# Substitutions in a Nanobody Designed Against Rothia Acetone Carboxylase

The target is acetone carboxylase from Rothia, possibly a single domain of it.

Target sequence: MGSLAGSSSPSLDICSRKGCHNEATYQILWNNPKVHTPERRKIWLACHEHVQWLENYLRERELWKQTLPFPQKS

Starting nanobody, numbered sequentially along the chain: EVQLVESGGGLVQPGGSLRLSCAASGFTGKYYLDSWVRQAPGKGLEWVADIFSHGGLIYYVDSVKGRFTISRDNAKKSLYLQMNSLRAEDTAVYYCARDSTKTMTLGDFEHRGQGTLVTVSS

Predicted starting complex, target first:
Amino acid sequence: MGSLAGSSSPSLDICSRKGCHNEATYQILWNNPKVHTPERRKIWLACHEHVQWLENYLRERELWKQTLPFPQKS
Amino acid sequence: EVQLVESGGGLVQPGGSLRLSCAASGFTGKYYLDSWVRQAPGKGLEWVADIFSHGGLIYYVDSVKGRFTISRDNAKKSLYLQMNSLRAEDTAVYYCARDSTKTMTLGDFEHRGQGTLVTVSS
């Protein structure tokens, strides 16, 4: 969660969906073969609410590779 | 007016080490993915490593795993690449890059610095 005036609290990585600030609990790995080498994995983060939405977005474009849990621990 | 400036490159013998730095400025977002990419002479860009802005996820290309370590210092707005056990095939111009994790773009390496040359030669 972004804060302009906060003096505290570490931020966690959040969901990639535009407008969402939920804590991410999934990582979505994808590859665009028109611009990426086969081994390259781009990563979007997803919360429980939006993981399927983000997966579908990538699957519709044939970019999705894998969805894995995303631990927020150090 | 995003700016990234790489430094720390040089000439090193095989088996040696270098530490690259990247100073970032002009960014207002809090959620981003930082990367090191490299370009060997006459070749295209090869992705090397990623780190998310809060340090929770780090990835490496297989050829550098165990030898390179990406890190960042948010207070100094700096990204680092510690390169150990360098090999001749690591010779390249190294660039740092930053992508927003909130833009949902399908491109890669949206902002990239000017590069710093690493030469690994005996």
């Amino acid at each position: 969660m972004g804060s302009l005036a906060g003096s505290s609290s570490p931020s966690l990585d959040i969901c990639s969906r535009k407008g969402c600030h939920n804590e991410a609990t999934y990582q979505i790995l994808w590859n665009n073969p028109k611009v990426h080498t086969p081994e390259r994995r781009k990563i979007w983060l997803a919360c429980h609410e939006h993981v399927q939405w983000l997966e579908n977005y990538l699957r519709e474009r044939e970019l999705w590779k894998q969805t894995l849990p995303f631990p927020q621990k150090s | 007016e995003v700016q990234l400036v790489e430094s720390g490159g040089g000439l090193v013998q095989p088996g040696g080490s270098l530490r690259l730095s990247c100073a970032a400025s002009g960014f207002t977002g809090k959620y981003y993915l930082d990367s090191w990419v490299r370009q060997a002479p006459g070749k295209g860009l090869e992705w090397v490593a990623d780190i998310f802005s809060h340090g929770g996820l780090i990835y490496y290309v297989d050829s550098v795993k165990g030898r390179f370590t990406i890190s960042r210092d948010n207070a100094k707005k700096s990204l680092y690449l510690q390169m150990n056990s360098l090999r001749a095939e690591d010779t390249a111009v190294y660039y740092c890059a930053r992508d927003s994790t909130k833009t949902m773009t399908l491109g890669d390496f949206e902002h990239r610095g000017q590069g710093t040359l690493v030469t690994v030669s005996s």

All structures described here are computational predictions, and all outcomes are calculated from their binding interfaces rather than measured.

Step 1. The modeled complex suggests that changing binder Lys30 to Arg and Thr105 to Ser tightens binding relative to the starting design. In CDR1, Lys30 grazes target Ser11, whereas the arginine grazes target Ser9 and Pro10. In CDR3, position 105 loses a methyl group but keeps its hydroxyl and its marginal contact with target Trp30 and Trp44. Such faint contacts do not explain the gain. Both substitutions are carried forward into the working design.

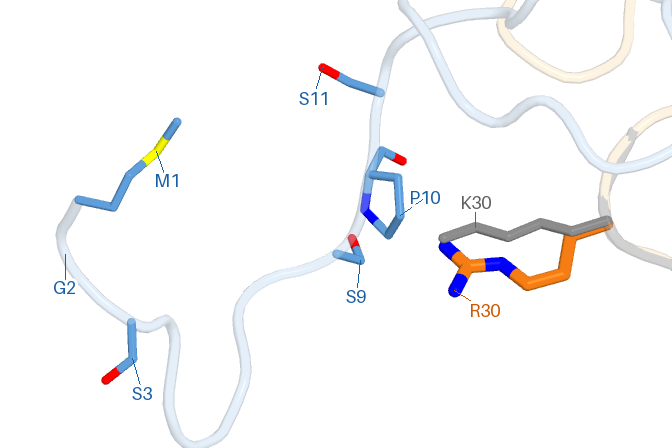
Binder Lys30 to Arg, with the old side chain in gray, the new one in orange, and target residues including Ser9, Pro10 and Ser11 in blue. Only one of the repeated predictions is pictured each time, with dashes for its possible hydrogen bonds; only those that persist from model to model count as bonds in the text.

Step 2. The binder bearing Leu33 to Arg and Lys102 to Thr is predicted to hold the target less well than the working design. Beforehand, Leu33 in CDR1 lies at the edge of target Lys42, and Lys102 in CDR3 rests against target Ile14. The variant cannot be placed reliably on the target. Arginine may be repelled by the target lysine, and threonine may be too short to replace the packing at 102. Neither is kept.

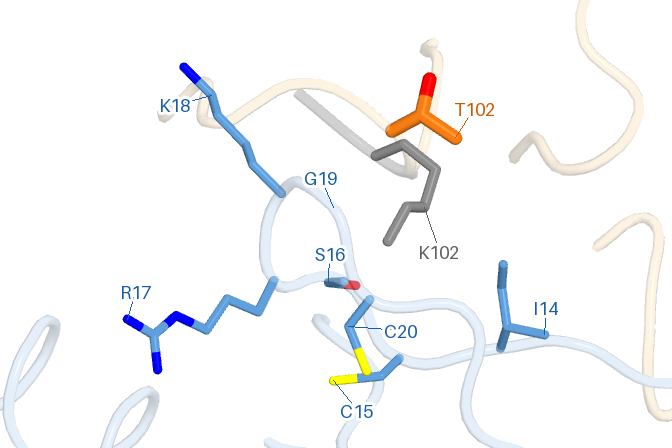
Binder Lys102 to Thr, overlaid on the earlier pose beside target residues Ile14 to Cys20.

Step 3. With the working design as the baseline, changing Arg30 to Lys, Phe52 to Tyr and Lys102 to Arg leaves predicted affinity about level. In CDR2, Tyr52 keeps the contact with target Ile43 and adds a hydrogen bond to its backbone, but gives up target Leu45. Binder Arg102 stays against target Ile14 and hydrogen-bonds to the backbone of Cys15 and Cys20, while Lys30 makes no consistent contact. Gains and losses may cancel, and the working design is unchanged.

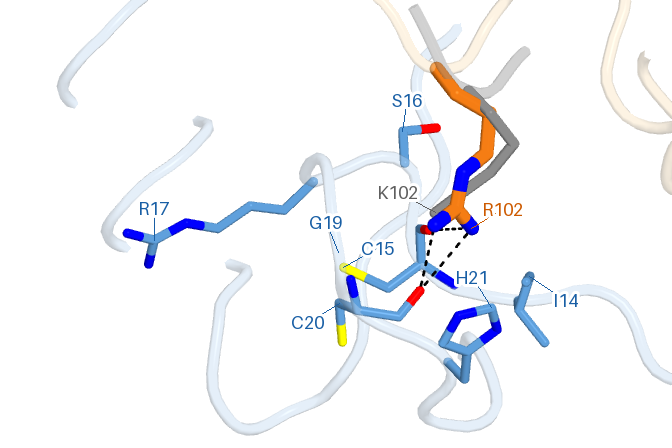
Binder Lys102 to Arg, with target Ile14, Cys15, Cys20 and their neighbors.

Step 4. The variant with Asp50 to Glu and Asp108 to Gly shows essentially no change in computed affinity. Both aspartates form salt bridges with target Arg40, and Asp108, in CDR3, also engages target Lys42 and His36. In their place, Glu50 in CDR2 lies against target Arg41 and hydrogen-bonds to its backbone, while the Gly108 backbone bonds to Arg40. Elsewhere, binder Asp62 meets target Glu39, and binder Thr103 and Leu106 gain backbone hydrogen bonds to target Trp44 and Asn32, respectively. These additions plausibly offset the lost charge pairs. The substitutions are not adopted.

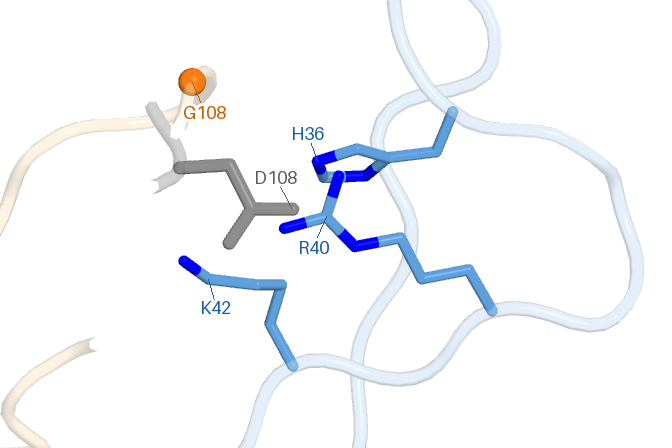
Binder Asp108 to Gly, with target His36, Arg40 and Lys42.

Step 5. Modeling suggests that Asp50 to Tyr, Tyr59 to Leu and Asp99 to Lys together loosen binding greatly compared with the working design. Binder Tyr59, in CDR2, only brushes target Leu29, but Asp50 pairs with target Arg40, and Asp99 in CDR3 with target Lys42. No dependable binding arrangement emerges for the variant. Removing two acids and adding a positive charge opposite this basic patch is the likely cause, and all three substitutions are discarded.

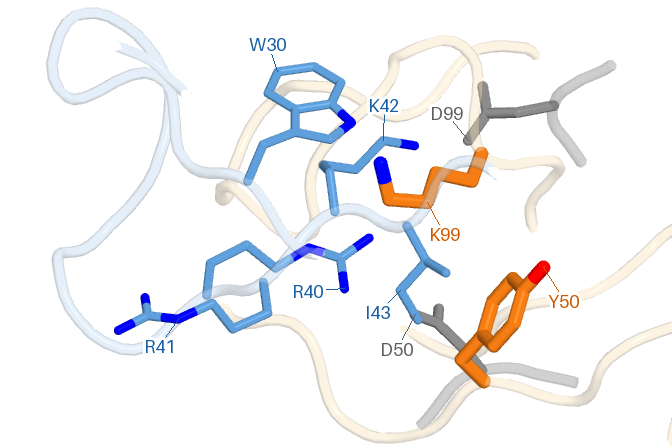
Binder Asp99 to Lys and Asp50 to Tyr, overlaid on the earlier pose near target Arg40, Arg41 and Lys42.

Step 6. A binder carrying Arg30 to Lys, Tyr59 to Ile and Asp99 to Gly is expected to bind more weakly than the working design. Ile59 gains packing against target Ile43, and binder Leu106 reaches target Tyr57. However, neither Lys30 nor Gly99 keeps a stable contact, so the salt bridge from position 99 to target Lys42 disappears. The added hydrophobic contact apparently cannot make up the difference, and the variant is set aside.

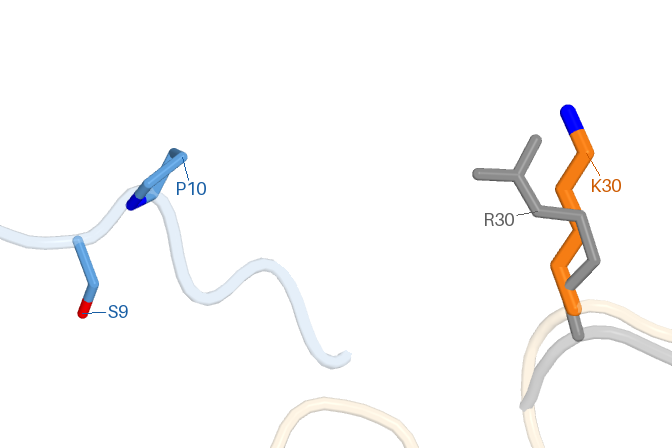
Binder Arg30 to Lys, with target Ser9 and Pro10.

Step 7. Relative to the working design, changing Arg30 to Lys and Lys102 to Arg lowers predicted affinity. The original residues skim target Ser9 and Pro10 and lie against target Ile14, respectively; the new contacts are too uncertain to describe. This variant differs from that of step 3 only in having phenylalanine at 52, which suggests that tyrosine helps in that combination. Even exchanges that preserve charge can evidently carry a cost, and the pair is not retained.

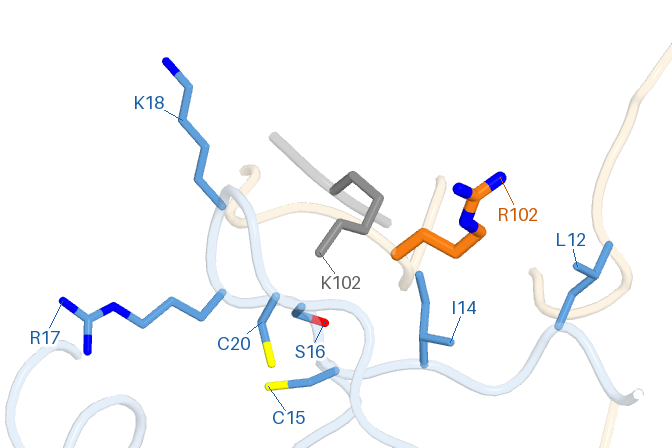
Binder Lys102 to Arg, with target residues including Leu12, Ile14 and Cys20.

Step 8. For the variant combining Asp99 to Asn, Asp108 to Tyr and Phe109 to Met, the calculation gives a loss in affinity. In the working design, both CDR3 aspartates pair with target Lys42, Asp108 also engages target Arg40 and His36, and Phe109 lightly touches Arg40. The variant's placement is unresolved. Asparagine and tyrosine can form hydrogen bonds but carry no charge, so poorer complementarity to the basic patch is a reasonable explanation. The working design stands.

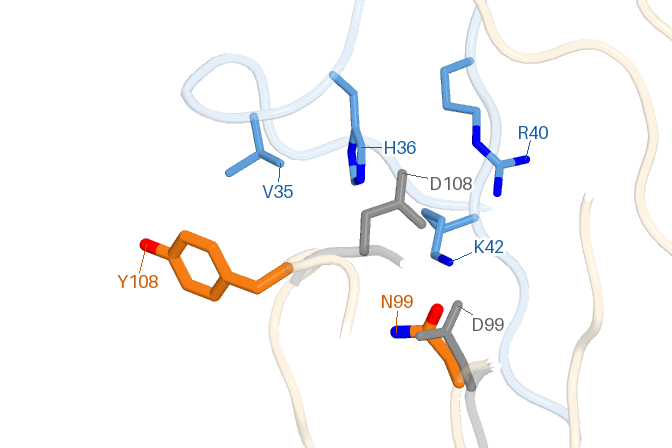
Binder Asp108 to Tyr and Asp99 to Asn, with target Val35, His36, Arg40 and Lys42.

Step 9. The model indicates that Lys102 to Leu with Phe109 to Gln loosens binding relative to the working design. The replaced residues contact target Ile14 and, marginally, target Arg40, and the variant has no trustworthy pose. Leucine might seem a good partner for isoleucine, but it lacks a charged tip to donate hydrogen bonds to the surrounding target backbone. That may matter, although losing the aromatic ring at 109 could also contribute. Both substitutions are dropped.

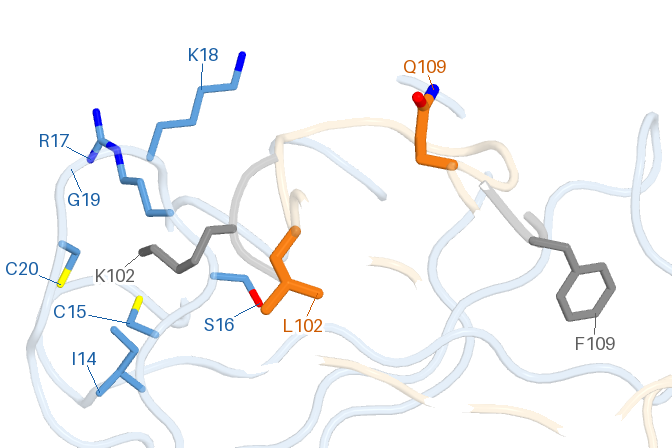
The binder variant with Lys102 to Leu and Phe109 to Gln, overlaid on the earlier pose at target residues Ile14 to Cys20.

Step 10. The binder with Leu57 to Gly and Leu106 to Arg is predicted to adhere less well than the working design. Leu57 in CDR2 rests on target Gln27, while Leu106 in CDR3 sits among target Trp30, Trp44 and Leu63. The new contacts cannot be assigned with confidence. Glycine removes a packing side chain altogether, and arginine would bring a charge into a hydrophobic cluster, so either could be responsible. Both leucines remain.

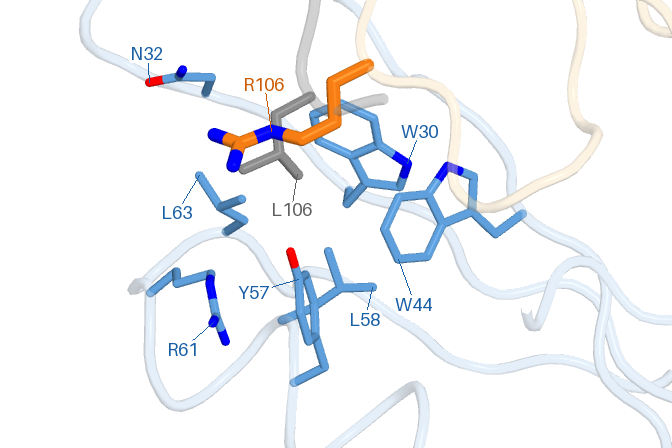
Binder Leu106 to Arg, with target residues including Trp30, Trp44, Arg61 and Leu63.

Step 11. Against the working design, substituting Lys102 to Asp and Ser105 to Asp reduces computed affinity. Before the change, Lys102 lies along target Ile14 and Ser105 borders target Trp30 and Trp44; afterwards, the binder's position is uncertain. Aspartate at 102 would offer a short, negative side chain to a loop presenting backbone carbonyls, and at 105 it may be poorly solvated beside the aromatic rings. Neither is carried forward.

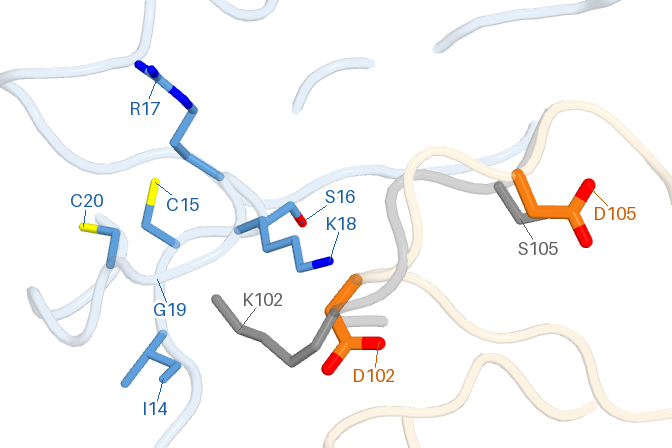
Binder Lys102 to Asp and Ser105 to Asp, with target residues Ile14 to Cys20.

Step 12. The variant with Leu57 to Ser and Thr103 to Trp registers a loss in predicted affinity against the working design. Binder Leu57 had packed against target Gln27, while Thr103 in CDR3 had only just reached target Lys18. With no reliable model of the new complex, it is unclear whether serine is too small, tryptophan too bulky, or both. The pair is rejected.

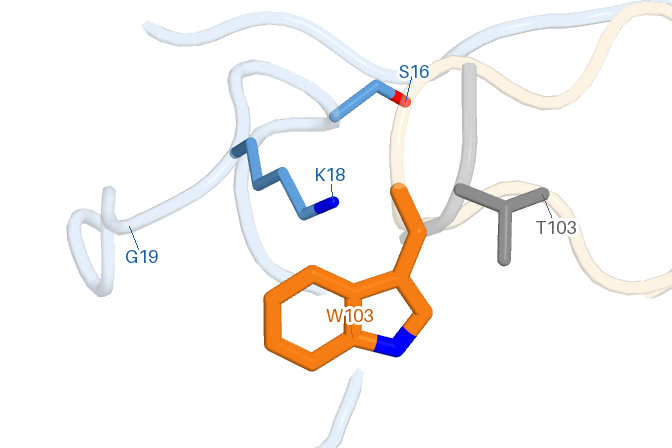
Binder Thr103 to Trp, with target Ser16, Lys18 and Gly19.

Step 13. The modeled complex suggests that His54 to Phe and Thr103 to Tyr tighten binding greatly over the working design. In CDR2, His54 lies against target Asp13, whereas Phe54 meets target Ile43, Leu45 and Phe70, a hydrophobic surface suited to a nonpolar ring. Tyr103 packs against target Lys18, perhaps using its ring to cover the lysine's aliphatic stem. The whole binder also shifts: its Tyr32 hydrogen-bonds to the target Ile43 backbone, its Phe52 trades target Leu45 for Lys42, and its Asp62 meets target Glu39. The links from binder Asp99 to target Lys42 and binder Thr101 to target Ser16 are lost. The benefit may arise from this broader rearrangement, and both substitutions join the working design.

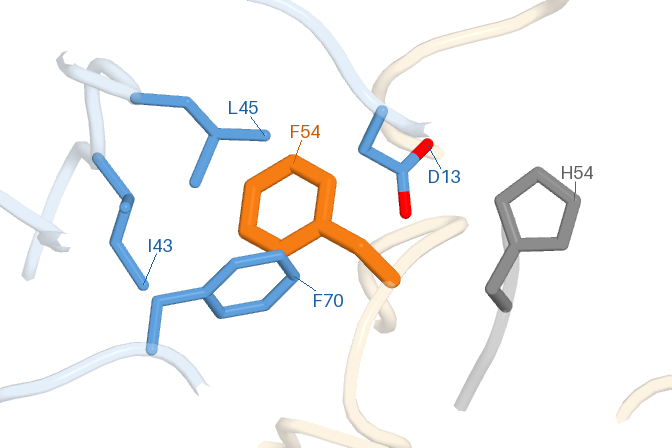
Binder His54 to Phe, with the old binder overlaid on the new pose beside target Asp13, Ile43, Leu45 and Phe70.

Step 14. The binder bearing Arg30 to Glu, Tyr32 to Phe and Tyr103 to Leu is expected to hold the target far less well than the updated working design. In that design, Arg30 forms a salt bridge with target Asp13 and a hydrogen bond to the target Leu12 backbone. The variant finds no convincing pose. Glutamate would probably repel Asp13, phenylalanine lacks the hydroxyl that likely bonds to target Ile43, and leucine may cover target Lys18 less fully. None is kept.

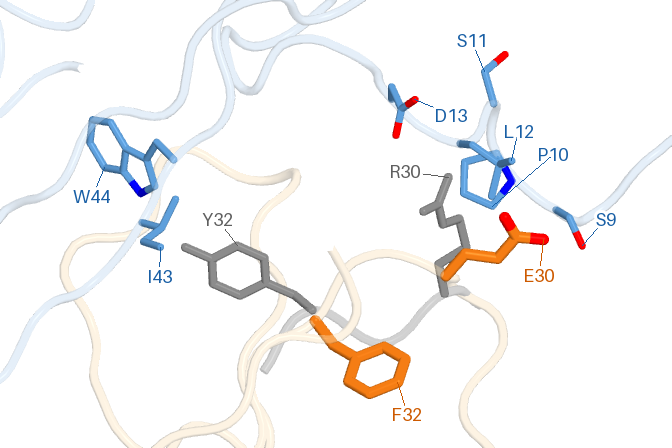
Binder Arg30 to Glu and Tyr32 to Phe, with target residues including Leu12, Asp13 and Ile43.

Step 15. With the working design as the reference, Tyr103 to Met and Leu106 to Phe lower predicted affinity sharply. Met103 makes a backbone-to-backbone hydrogen bond with target Ser16 but no longer packs against Lys18. Phe106 retains target Trp30 and Trp44 and adds Tyr57. The pose moves, bringing binder Tyr31, Phe52 and Asp99 to target Phe70, Gln27 and Arg40, respectively. Meanwhile, binder Tyr32 loses its hydrogen bond to target Ile43, Phe54 its packing there, and Phe52 its contact with target Lys42. The new contacts seem to come at the expense of a better overall fit, and the variant is discarded.

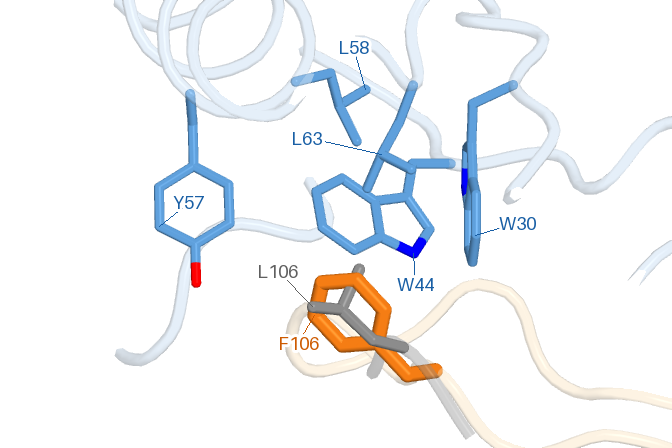
Binder Leu106 to Phe, with target Trp30, Trp44, Tyr57, Leu58 and Leu63.

Step 16. The variant with Phe52 to Ile, Lys102 to Arg and Glu110 to Asp shows a gain in computed affinity over the working design. The branched Ile52 keeps target Ile43 and exchanges Lys42 for Leu29 and Arg41. Arg102 stays on target Ile14 and hydrogen-bonds to the Cys15 and Cys20 backbone, a role suited to its guanidinium group, replacing a backbone bond to Ser16. Position 110 in CDR3 makes no lasting contact in either form. Binder Tyr32 gives up its hydrogen bond to target Ile43 but engages Asp13 and Leu45, while binder Phe54 leaves Ile43 and Leu45. Given steps 3 and 7, any benefit of Arg102 probably depends on context. All three substitutions are carried forward.

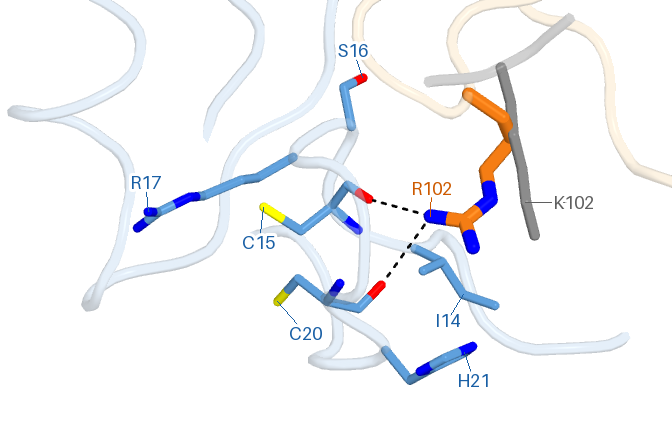
Binder Lys102 to Arg, with target residues including Ile14, Cys15, Ser16 and Cys20.

Step 17. The modeled complex suggests that Leu33 to Ala and Asp99 to Gly loosen binding severely relative to the working design. Leu33 packs against target Lys42 and Ile43, whereas alanine scarcely reaches Ile43. Asp99, which by now pairs with both target Arg40 and Lys42, gives way to a glycine with no persistent contact. Binder Tyr32 also loses target Ile43. New packing of binder Phe54 on target Phe70 and binder Thr101 on target Leu45 appears insufficient to compensate, and neither substitution is adopted.

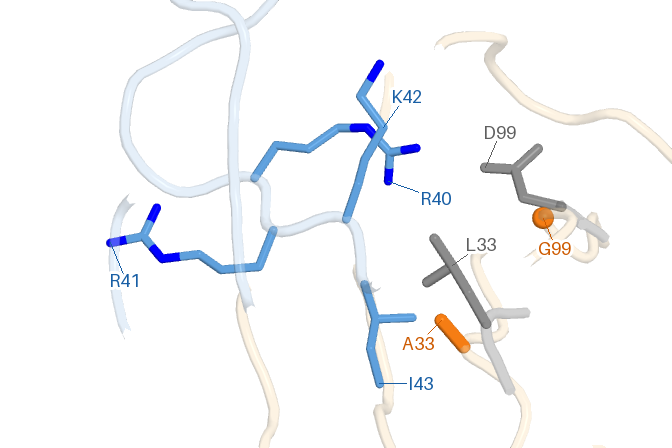
Binder Leu33 to Ala and Asp99 to Gly, with target Arg40, Arg41, Lys42 and Ile43.

The best design overall is that of step 16, which has a confidently modeled interface and is predicted to bind far better than the starting nanobody. It carries Lys30 to Arg, Phe52 to Ile, His54 to Phe, Lys102 to Arg, Thr103 to Tyr, Thr105 to Ser and Glu110 to Asp.

Final sequence: EVQLVESGGGLVQPGGSLRLSCAASGFTGRYYLDSWVRQAPGKGLEWVADIISFGGLIYYVDSVKGRFTISRDNAKKSLYLQMNSLRAEDTAVYYCARDSTRYMSLGDFDHRGQGTLVTVSS

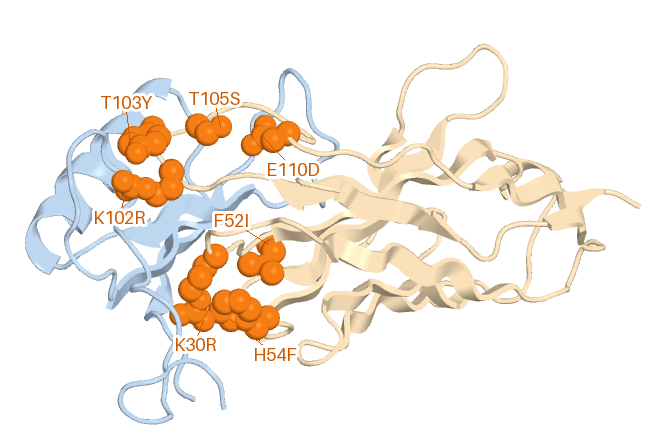
The whole final complex, with the target in pale blue, the binder in pale orange, and side chains that differ from the start as orange spheres.

The predictions favor a binder that meets target Arg40 and Lys42 with acidic side chains at positions 50, 99 and 108. Every variant replacing Asp99 fares worse, whereas losing Asp108 is tolerated alongside Glu50. Along the target loop from Asp13 to Cys20, they favor arginine at binder position 30, a long basic side chain at 102, and tyrosine at 103 against target Lys18.

The favored packing covers two surfaces. Binder Met104 and Leu106 occupy the aromatic region around target Trp44, while binder Tyr32, Leu33 and Ile52 surround target Ile43, with binder Leu57 on target Leu29 and Leu68. Phenylalanine at 54 is favored jointly with Tyr103, although its initial contacts do not persist.

Because the substitutions come in groups, these individual preferences remain inferences. With that limit, the predictions argue against a positive charge at binder positions 33, 99 or 106, an acid at 30 or 102, smaller replacements for Leu33 or Leu57, and extra bulk at 106 combined with loss of the ring at 103.